# Nanobody substitutions against a YCII-related domain protein

The target is a YCII-related domain-containing protein from Rhodobacterales.

Target sequence: MPVANVVMFEFETSADLENWAEWYKRDGPFPNNEISLFVKTGETSAFGIASYPTEEDRVSGGKLRDALVKGDVPFKIKEIIPFGGPVLVEFIDGVLFPKRVK

Starting nanobody, numbered sequentially along the chain: QLQLVESGGGLVQAGGSLRLSCTASGSTGNMGWFRQGPGKEREFVAYITAVSGNTYYADSVKGRFTISRDNAKNTLYLQMNSLKSEDTAVYYCAAQARIGGKNRLVWGKGTRVTVSS

Predicted starting complex, target first:
């Protein structure tokens, strides 16, 4: 059963949010994620959603994200609030995806 | 099939230096070093991105370790300076690649580093 990181981001400015998106386009995705979304939810706020095949992959992906955002990056984040959990349902283009065993 | 081969591990005294190498058999995306110490879980050490060449480090190695890559040689490096007994571990090279159409992390077999007092 796949698992996901769901991350609430608050950026210092709208430019920081856009810079994160451009940075992720170039240097992402994080390894082992199967789906990765970055959804703008306000002028300076966004949700990141990343799914992984296993809990070990999810934990490693979160640790890598935390290390990367502390590095020399072209954005300033005011707050990151991570959540995690199993992906209970995944439809892609109307098809239950993948043929994942319960 | 992408293969990663590490080398350069060994026994070194505290305060010493080692340079690890990892040669990839084909194209890779982002690459990194991870390690597993005795009785511990595998942990992130350093990461370098393929497009921008940006580098990232775990707090425990920042300022002491330097990751780099030579794309012409398909080789990843880790320069380890000011080594401590806590750095004793098997060091694994990892590379991001598409395997069976999926975004995966491919692992080397590891190279052992032992830091003695």
């Amino acid at each position: 059963m796949p698992v996901a990181n769901v991350v609430m981001f608050e950026f210092e400015t709208s430019a920081d949010l856009e810079n994160w998106a451009e940075w992720y386009k170039r240097d992402g995705p994080f390894p082992n994620n199967e789906i990765s979304l970055f959804v703008k939810t306000g002028e300076t706020s966004a949700f990141g959603i990343a799914s992984y095949p296993t809990e070990e992959d999810r934990v490693s992906g979160g640790k890598l994200r935390d290390a990367l955002v502390k590095g020399d990056v072209p954005f300033k984040i005011k707050e990151i609030i991570p959540f995690g959990g199993p992906v209970l349902v995944e439809f892609i283009d109307g098809v239950l995806f993948p043929k994942r065993v319960k | 099939q992408l293969q990663l081969v590490e080398s350069g591990g060994g026994l070194v005294q505290a305060g010493g230096s080692l340079r690890l190498s990892c040669t990839a058999s084909g194209s890779t995306g982002n690459m990194g070093w991870f390690r597993q110490g005795p009785g511990k879980e595998r942990e992130f050490v350093a990461y370098i991105t393929a497009v921008s060449g940006n580098t990232y480090y775990a707090d425990s190695v920042k300022g002491r370790f330097t990751i780099s890559r030579d794309n012409a040689k398909n080789t990843l490096y880790l320069q380890m300076n000011s080594l401590k007994s806590e750095d004793t571990a098997v060091y694994y090279c990892a590379a991001q690649a598409r395997i069976g159409g999926k975004n995966r992390l491919v692992w080397g077999k590891g190279t052992r580093v032992t830091v003695s007092s």

Every structure and every effect on binding here comes from computational prediction, not from measurement.

## A50S

Binder A50, in the CDR2 loop, has no consistent contact with the target. Does A50S make the predicted association less stable?

No, stability is about the same, and the starting sequence remains the working design. Serine finds no lasting partner for its hydroxyl, which may explain the indifference. Elsewhere, binder Y56 loses touch with target G71.

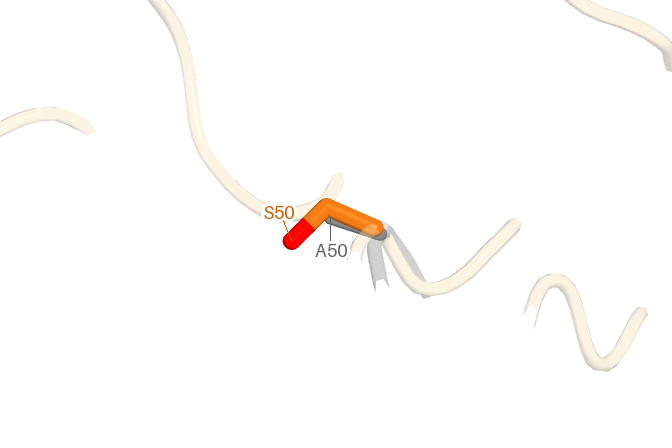
A50S, with the old side chain gray and the new one orange; target residues, blue in close-ups, are too distant to appear here. The close-ups each come from a single predicted structure, whose polar contacts are dashed; only those that persist from model to model count as bonds in the text.

## Y56W

Binder Y56, at the far end of CDR2, hydrogen-bonds to target W23 and rests against L68 and G71. Is the Y56W variant predicted to retain less affinity than the working design?

No, it is predicted to hold far more, and it becomes the working design. Tryptophan lies against target W23, F30, L64, A67 and L68 and hydrogen-bonds to the L64 backbone. Binder Y47 gains contact with target P31, while binder V51 and S52 gain hydrogen bonds to target D27 and R26, respectively. Bonds from binder N54 to target D27 and from binder N103 to the target N33 side chain disappear. The likely benefit is better burial of nonpolar surface, especially along the target helix carrying L64, A67 and L68.

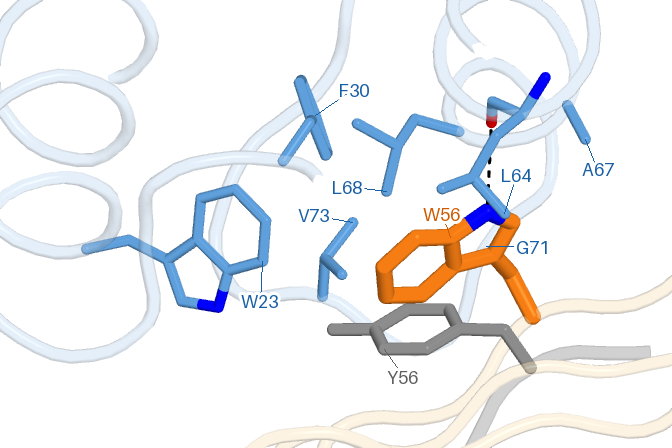
Y56W with target W23, F30, L64, A67, L68 and G71.

## Q96Y

In CDR3, binder Q96 hydrogen-bonds to the backbone of target P29 and leans on P31. Is predicted binding tighter or looser after Q96Y?

Much looser, so glutamine stays. The variant cannot be placed reliably on the target, leaving its contacts unknown. A rigid aromatic ring probably cannot reach this loop's backbone as the slender, flexible amide does.

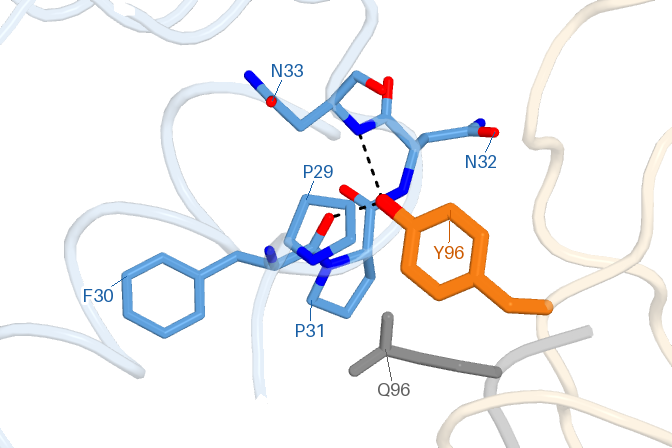
Q96Y beside the target loop from P29 to N33.

## T49H

Binder T49, in CDR2, sits against target D27 and hydrogen-bonds to it. Does T49H make the modelled association less stable?

Yes, far less stable, and the substitution is dropped. No trustworthy bound arrangement emerges. Histidine can form hydrogen bonds too, but its ring may be too bulky for a spot that suits threonine's short reach.

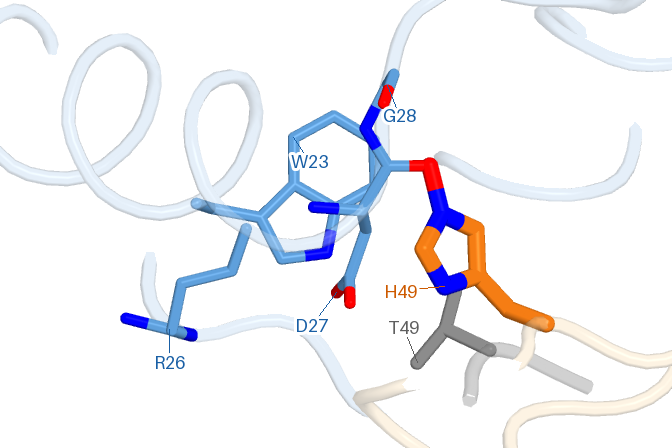
T49H with target W23, R26, D27 and G28.

## L105V

Binder L105, late in CDR3, touches target P31 and makes a backbone hydrogen bond to N32. Does the L105V variant retain less predicted affinity than the working design?

Yes, far less, so leucine is kept. How the variant would sit on the target is uncertain. Valine is also nonpolar, but it is shorter and branches nearer the backbone, so shape probably matters here.

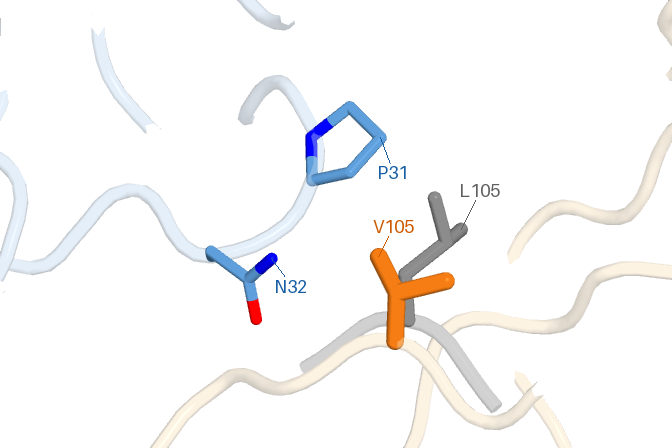
L105V with target P31 and N32.

## Y47R

At the start of CDR2, binder Y47 lies against target P31 and L64. Should we expect tighter or looser binding after Y47R?

Much looser in the prediction, and tyrosine stays. There is no dependable structure to inspect, but replacing a broad ring with a flexible, charged side chain is plausibly costly between two nonpolar residues.

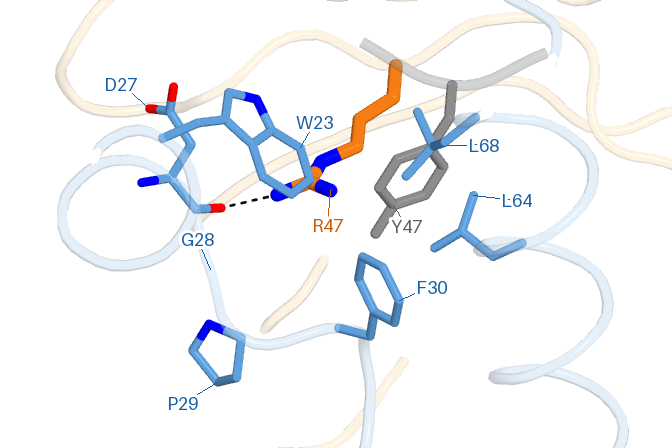
Y47R with target W23, D27, F30, L64 and L68.

## N54R

In the working design, N54 of the binder's CDR2 hydrogen-bonds to target W23 and the D72 backbone, and touches V73. Does N54R make the computed association less stable?

Yes, much less stable, so it is not carried forward. The prediction settles on no convincing complex. Arginine may simply be too long for the space beside target W23, or its charge may go unsatisfied.

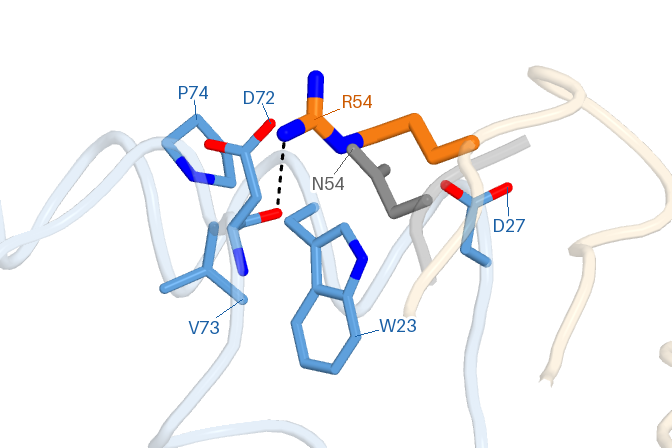
N54R with target W23, D27, D72, V73 and P74.

## N54T

Threonine now replaces the same binder asparagine, with its links to target W23, D72 and V73. Is the N54T variant expected to retain less affinity than the working design?

No, it is expected to hold more, and the working design becomes Y56W+N54T. Threonine keeps a hydrogen bond to target W23 and also presses against that residue. The position's contacts with target D72 and V73 go, as do hydrogen bonds from binder S52 to target R26 and from binder T55 to target D72. A compact side chain offering both a hydroxyl and a methyl group seems to suit the tryptophan well enough to outweigh these losses.

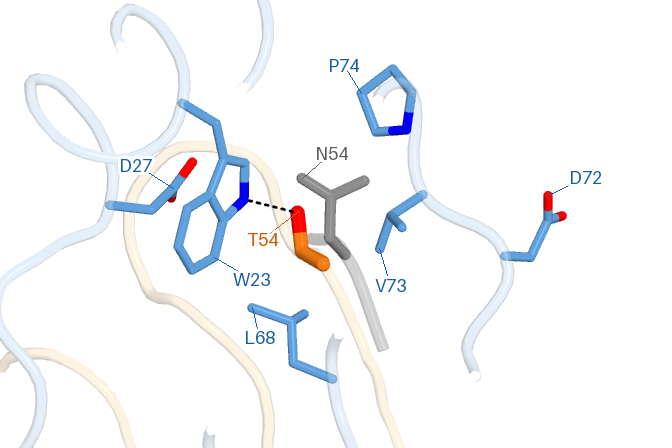
N54T with target W23, D27, L68, D72 and V73.

## L105Y

Binder L105 still meets target P31 and bonds through its backbone to N32. Is modelled binding tighter or looser after L105Y?

Much looser, and leucine remains. Tyrosine preserves both contacts, but binder Q96 no longer rests on target P31. The larger ring may disturb its neighbours, although the contacts alone hardly explain so large a drop.

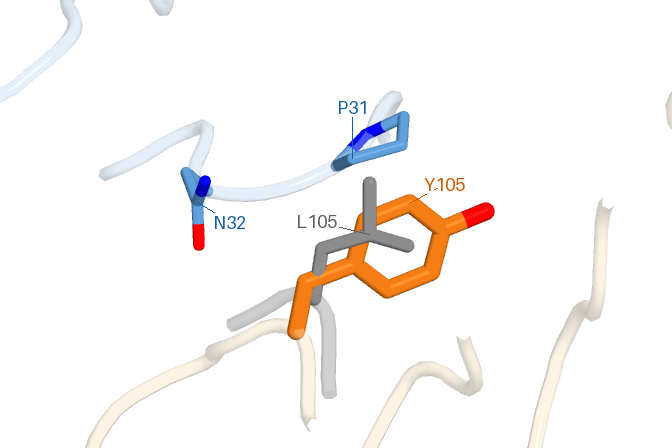
L105Y with target P31 and N32.

## A50S revisited

With Y56W+N54T in place, binder A50 just grazes target D27. Does A50S make the predicted association less stable in this setting?

No, stability is about the same, so alanine stays. Serine makes no persistent contact, suggesting that this position contributes little directly.

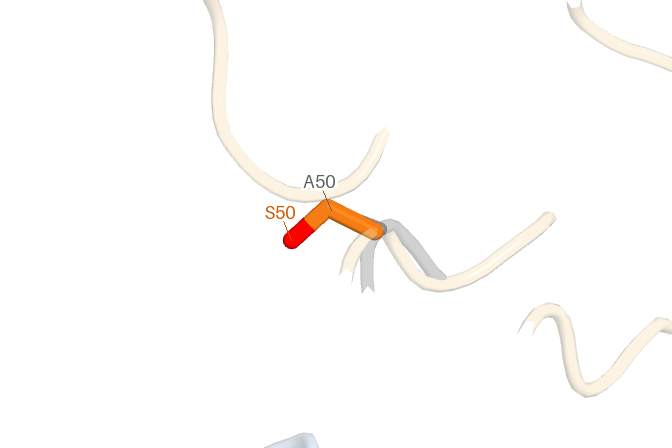
A50S, with no target residue near enough to be drawn.

## V51P

Binder V51, in CDR2, rests on R26 in a target helix. Does the V51P variant retain less computed affinity than the working design?

No, it retains about the same, and the working design is unchanged. Proline touches both target R26 and D27, while binder W56 loses contact with target F30. The loop appears to accept proline's constrained backbone, and the gain and loss may offset each other.

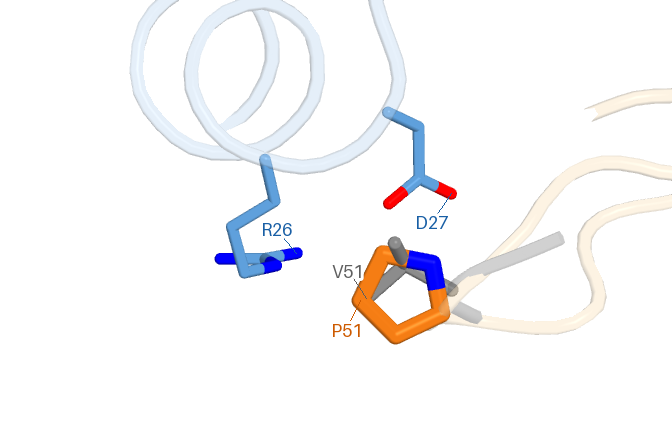
V51P with target R26 and D27.

## G53N

Binder G53, also in CDR2, only brushes target D27. Is predicted binding tighter or looser after G53N?

Neither, really, so glycine is kept. Asparagine forms no regular contact with the target. There seems to be room for a side chain here, but no partner for this amide.

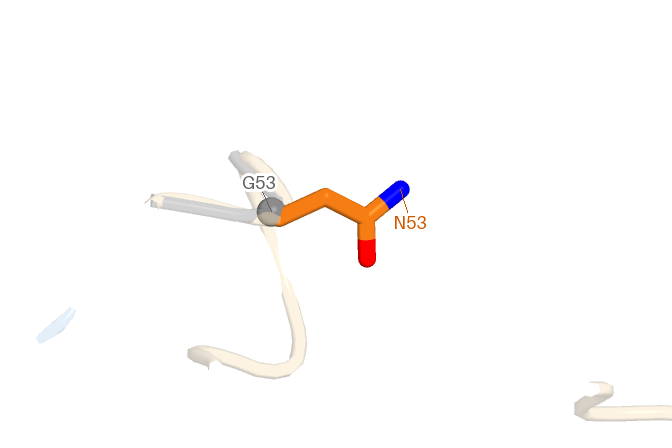
G53N, with no target residue close enough to show.

## V51L

Leucine lengthens the binder side chain at V51, which lies against target R26. Does V51L make the modelled association less stable?

No, stability is much the same, and valine stays. Leucine touches the same arginine and adds nothing new. Since valine, proline and leucine fare alike, this contact probably demands no exact shape.

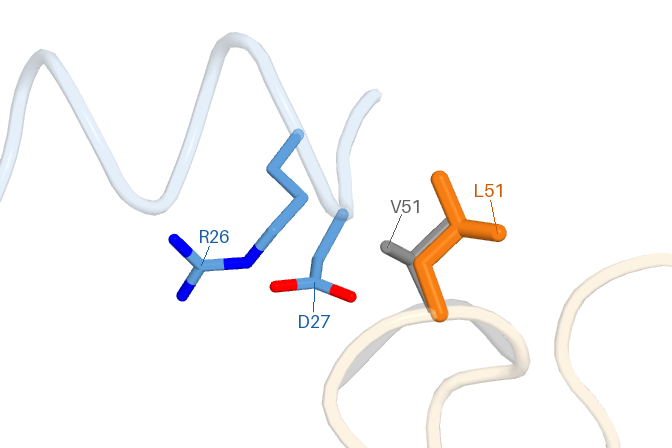
V51L with target R26 and D27.

## N103K

In CDR3, binder N103 hydrogen-bonds to the backbone of target F30 and N33. Is the N103K variant predicted to retain less affinity than the working design?

Yes, it is predicted to retain less and is set aside. Lysine loses both bonds and only skims target G28, P29 and N32. Binder Q96 also loses its hold on target P29 and P31. Asparagine's amide can both donate and accept hydrogen bonds, which likely suits this stretch of backbone better than a long side chain that can only donate.

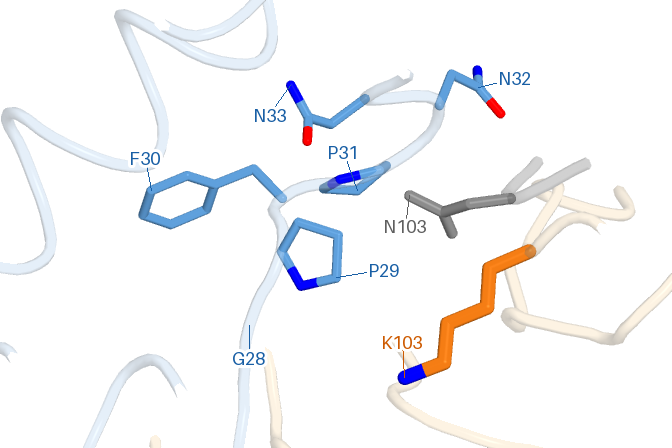
N103K beside the target loop from G28 to N33.

## Y47V

The ring of binder Y47 spans target P31 and L64. Is computed binding tighter or looser after Y47V?

Far looser, so tyrosine is retained. The binder shifts on the target: valine meets target A67, binder N30 meets target L68, and binder F34 meets target K63 and L64. Meanwhile binder F44 leaves target L64, and binder T49 and T54 lose their hydrogen bonds to target D27 and W23. Together with Y47R, this suggests that the aromatic ring helps set the orientation of the whole binder.

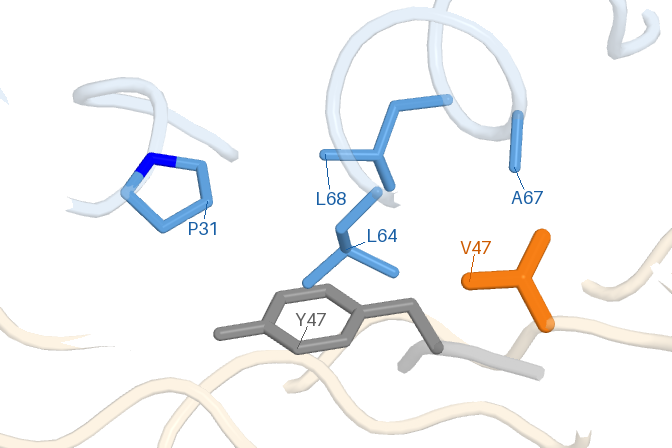
Y47V with target P31, L64, A67 and L68.

## N30H

Binder N30, in CDR1, hydrogen-bonds to the backbone of target D27. Does N30H make the predicted association less stable?

Yes, far less stable, and asparagine stays. Histidine keeps the hydrogen bond and even adds packing against target D27, so the contacts do not account for the result.

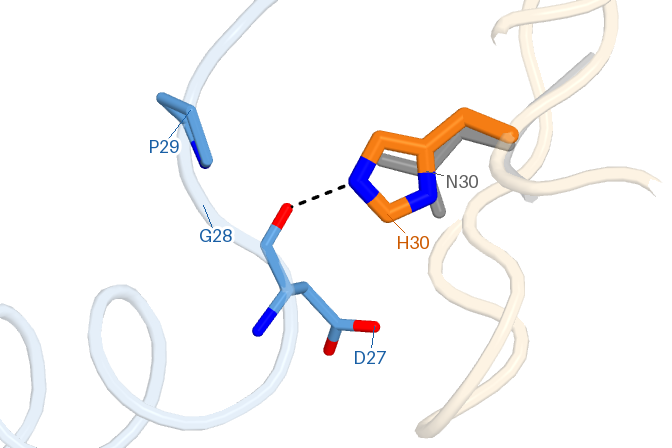
N30H with target D27, G28 and P29.

## S52D

Binder S52, in CDR2, hydrogen-bonds to target D27 through both its backbone and its side chain. Does the S52D variant retain less predicted affinity than the working design?

No, it retains about the same, and serine is kept. Aspartate preserves the backbone bond, touches target R26 and D27, and forms a salt bridge with R26. However, it gives up the side-chain bond and puts a negative charge beside target D27. Attraction and repulsion may roughly cancel.

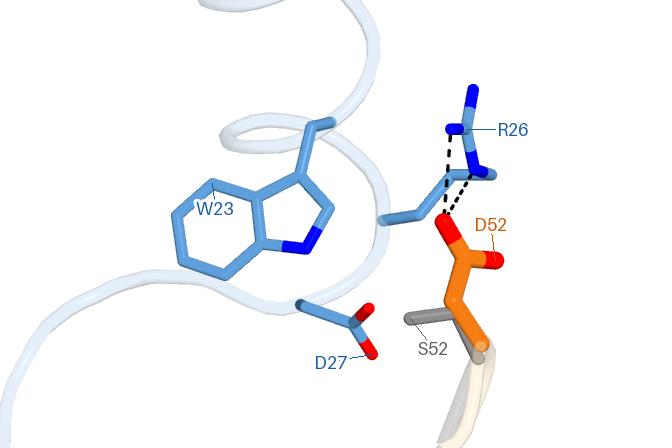
S52D with target W23, R26 and D27.

## W56L

Binder W56 covers target W23, F30, L64, A67 and L68 and hydrogen-bonds to the L64 backbone. Is modelled binding tighter or looser after W56L?

Neither, really, and tryptophan remains. Leucine keeps only the packing against target L64, A67 and L68. Binder F44 gains contact with target K63, while binder L105 loses its backbone bond to target N32. Nonpolar coverage of the helix thus seems to matter more than tryptophan's extra reach or hydrogen bond.

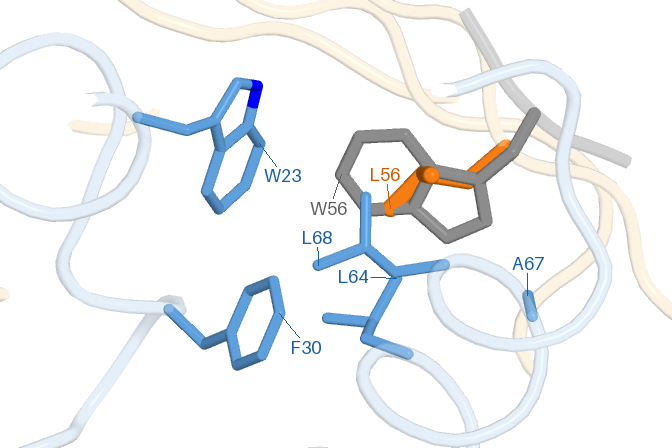
W56L with target W23, F30, L64, A67 and L68.

## Y56W+N54T

The best design overall carries Y56W+N54T. It is predicted to bind far better than the starting nanobody, and its interface is modelled with confidence.

Final sequence: QLQLVESGGGLVQAGGSLRLSCTASGSTGNMGWFRQGPGKEREFVAYITAVSGTTWYADSVKGRFTISRDNAKNTLYLQMNSLKSEDTAVYYCAAQARIGGKNRLVWGKGTRVTVSS

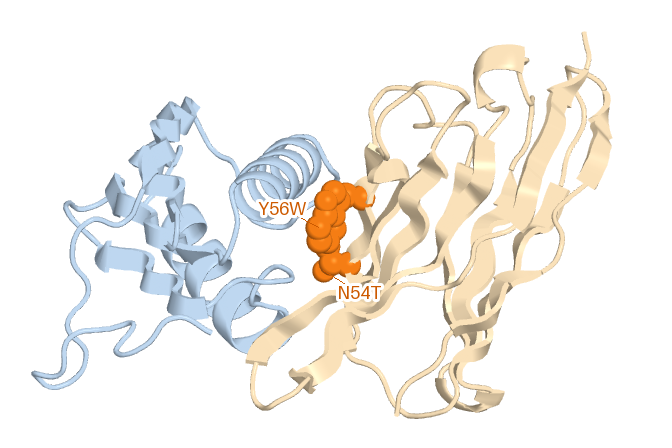
The whole final complex, with the target pale blue, the binder pale orange and the substituted side chains T54 and W56 as orange spheres.

## What this target wants from a binder

The predictions favor nonpolar coverage of target L64, A67 and L68. Binder position 56 supplies it with tryptophan or leucine, alongside F44 and Y47, whose ring also reaches target P31. Beside target W23, compact threonine is preferred at binder position 54.

They also favor small or slender neutral side chains that hydrogen-bond to the target stretch from D27 to N33. Binder N30, T49 and S52 surround target D27, binder Q96 and N103 engage the loop's backbone, and binder L105 fits against target P31. Salt bridges from binder D59 to target K70 and from binder R104 to target E34 appear in the final model, as does a hydrogen bond from binder K62 to the target K70 backbone, but no variant tests them.

The predictions argue against rings at binder positions 30, 49 and 96, long positive side chains at 47, 54 and 103, valine at 47, and either shrinking or enlarging L105. The substitutions tried at binder positions 50 to 53 are tolerated but bring no clear predicted gain.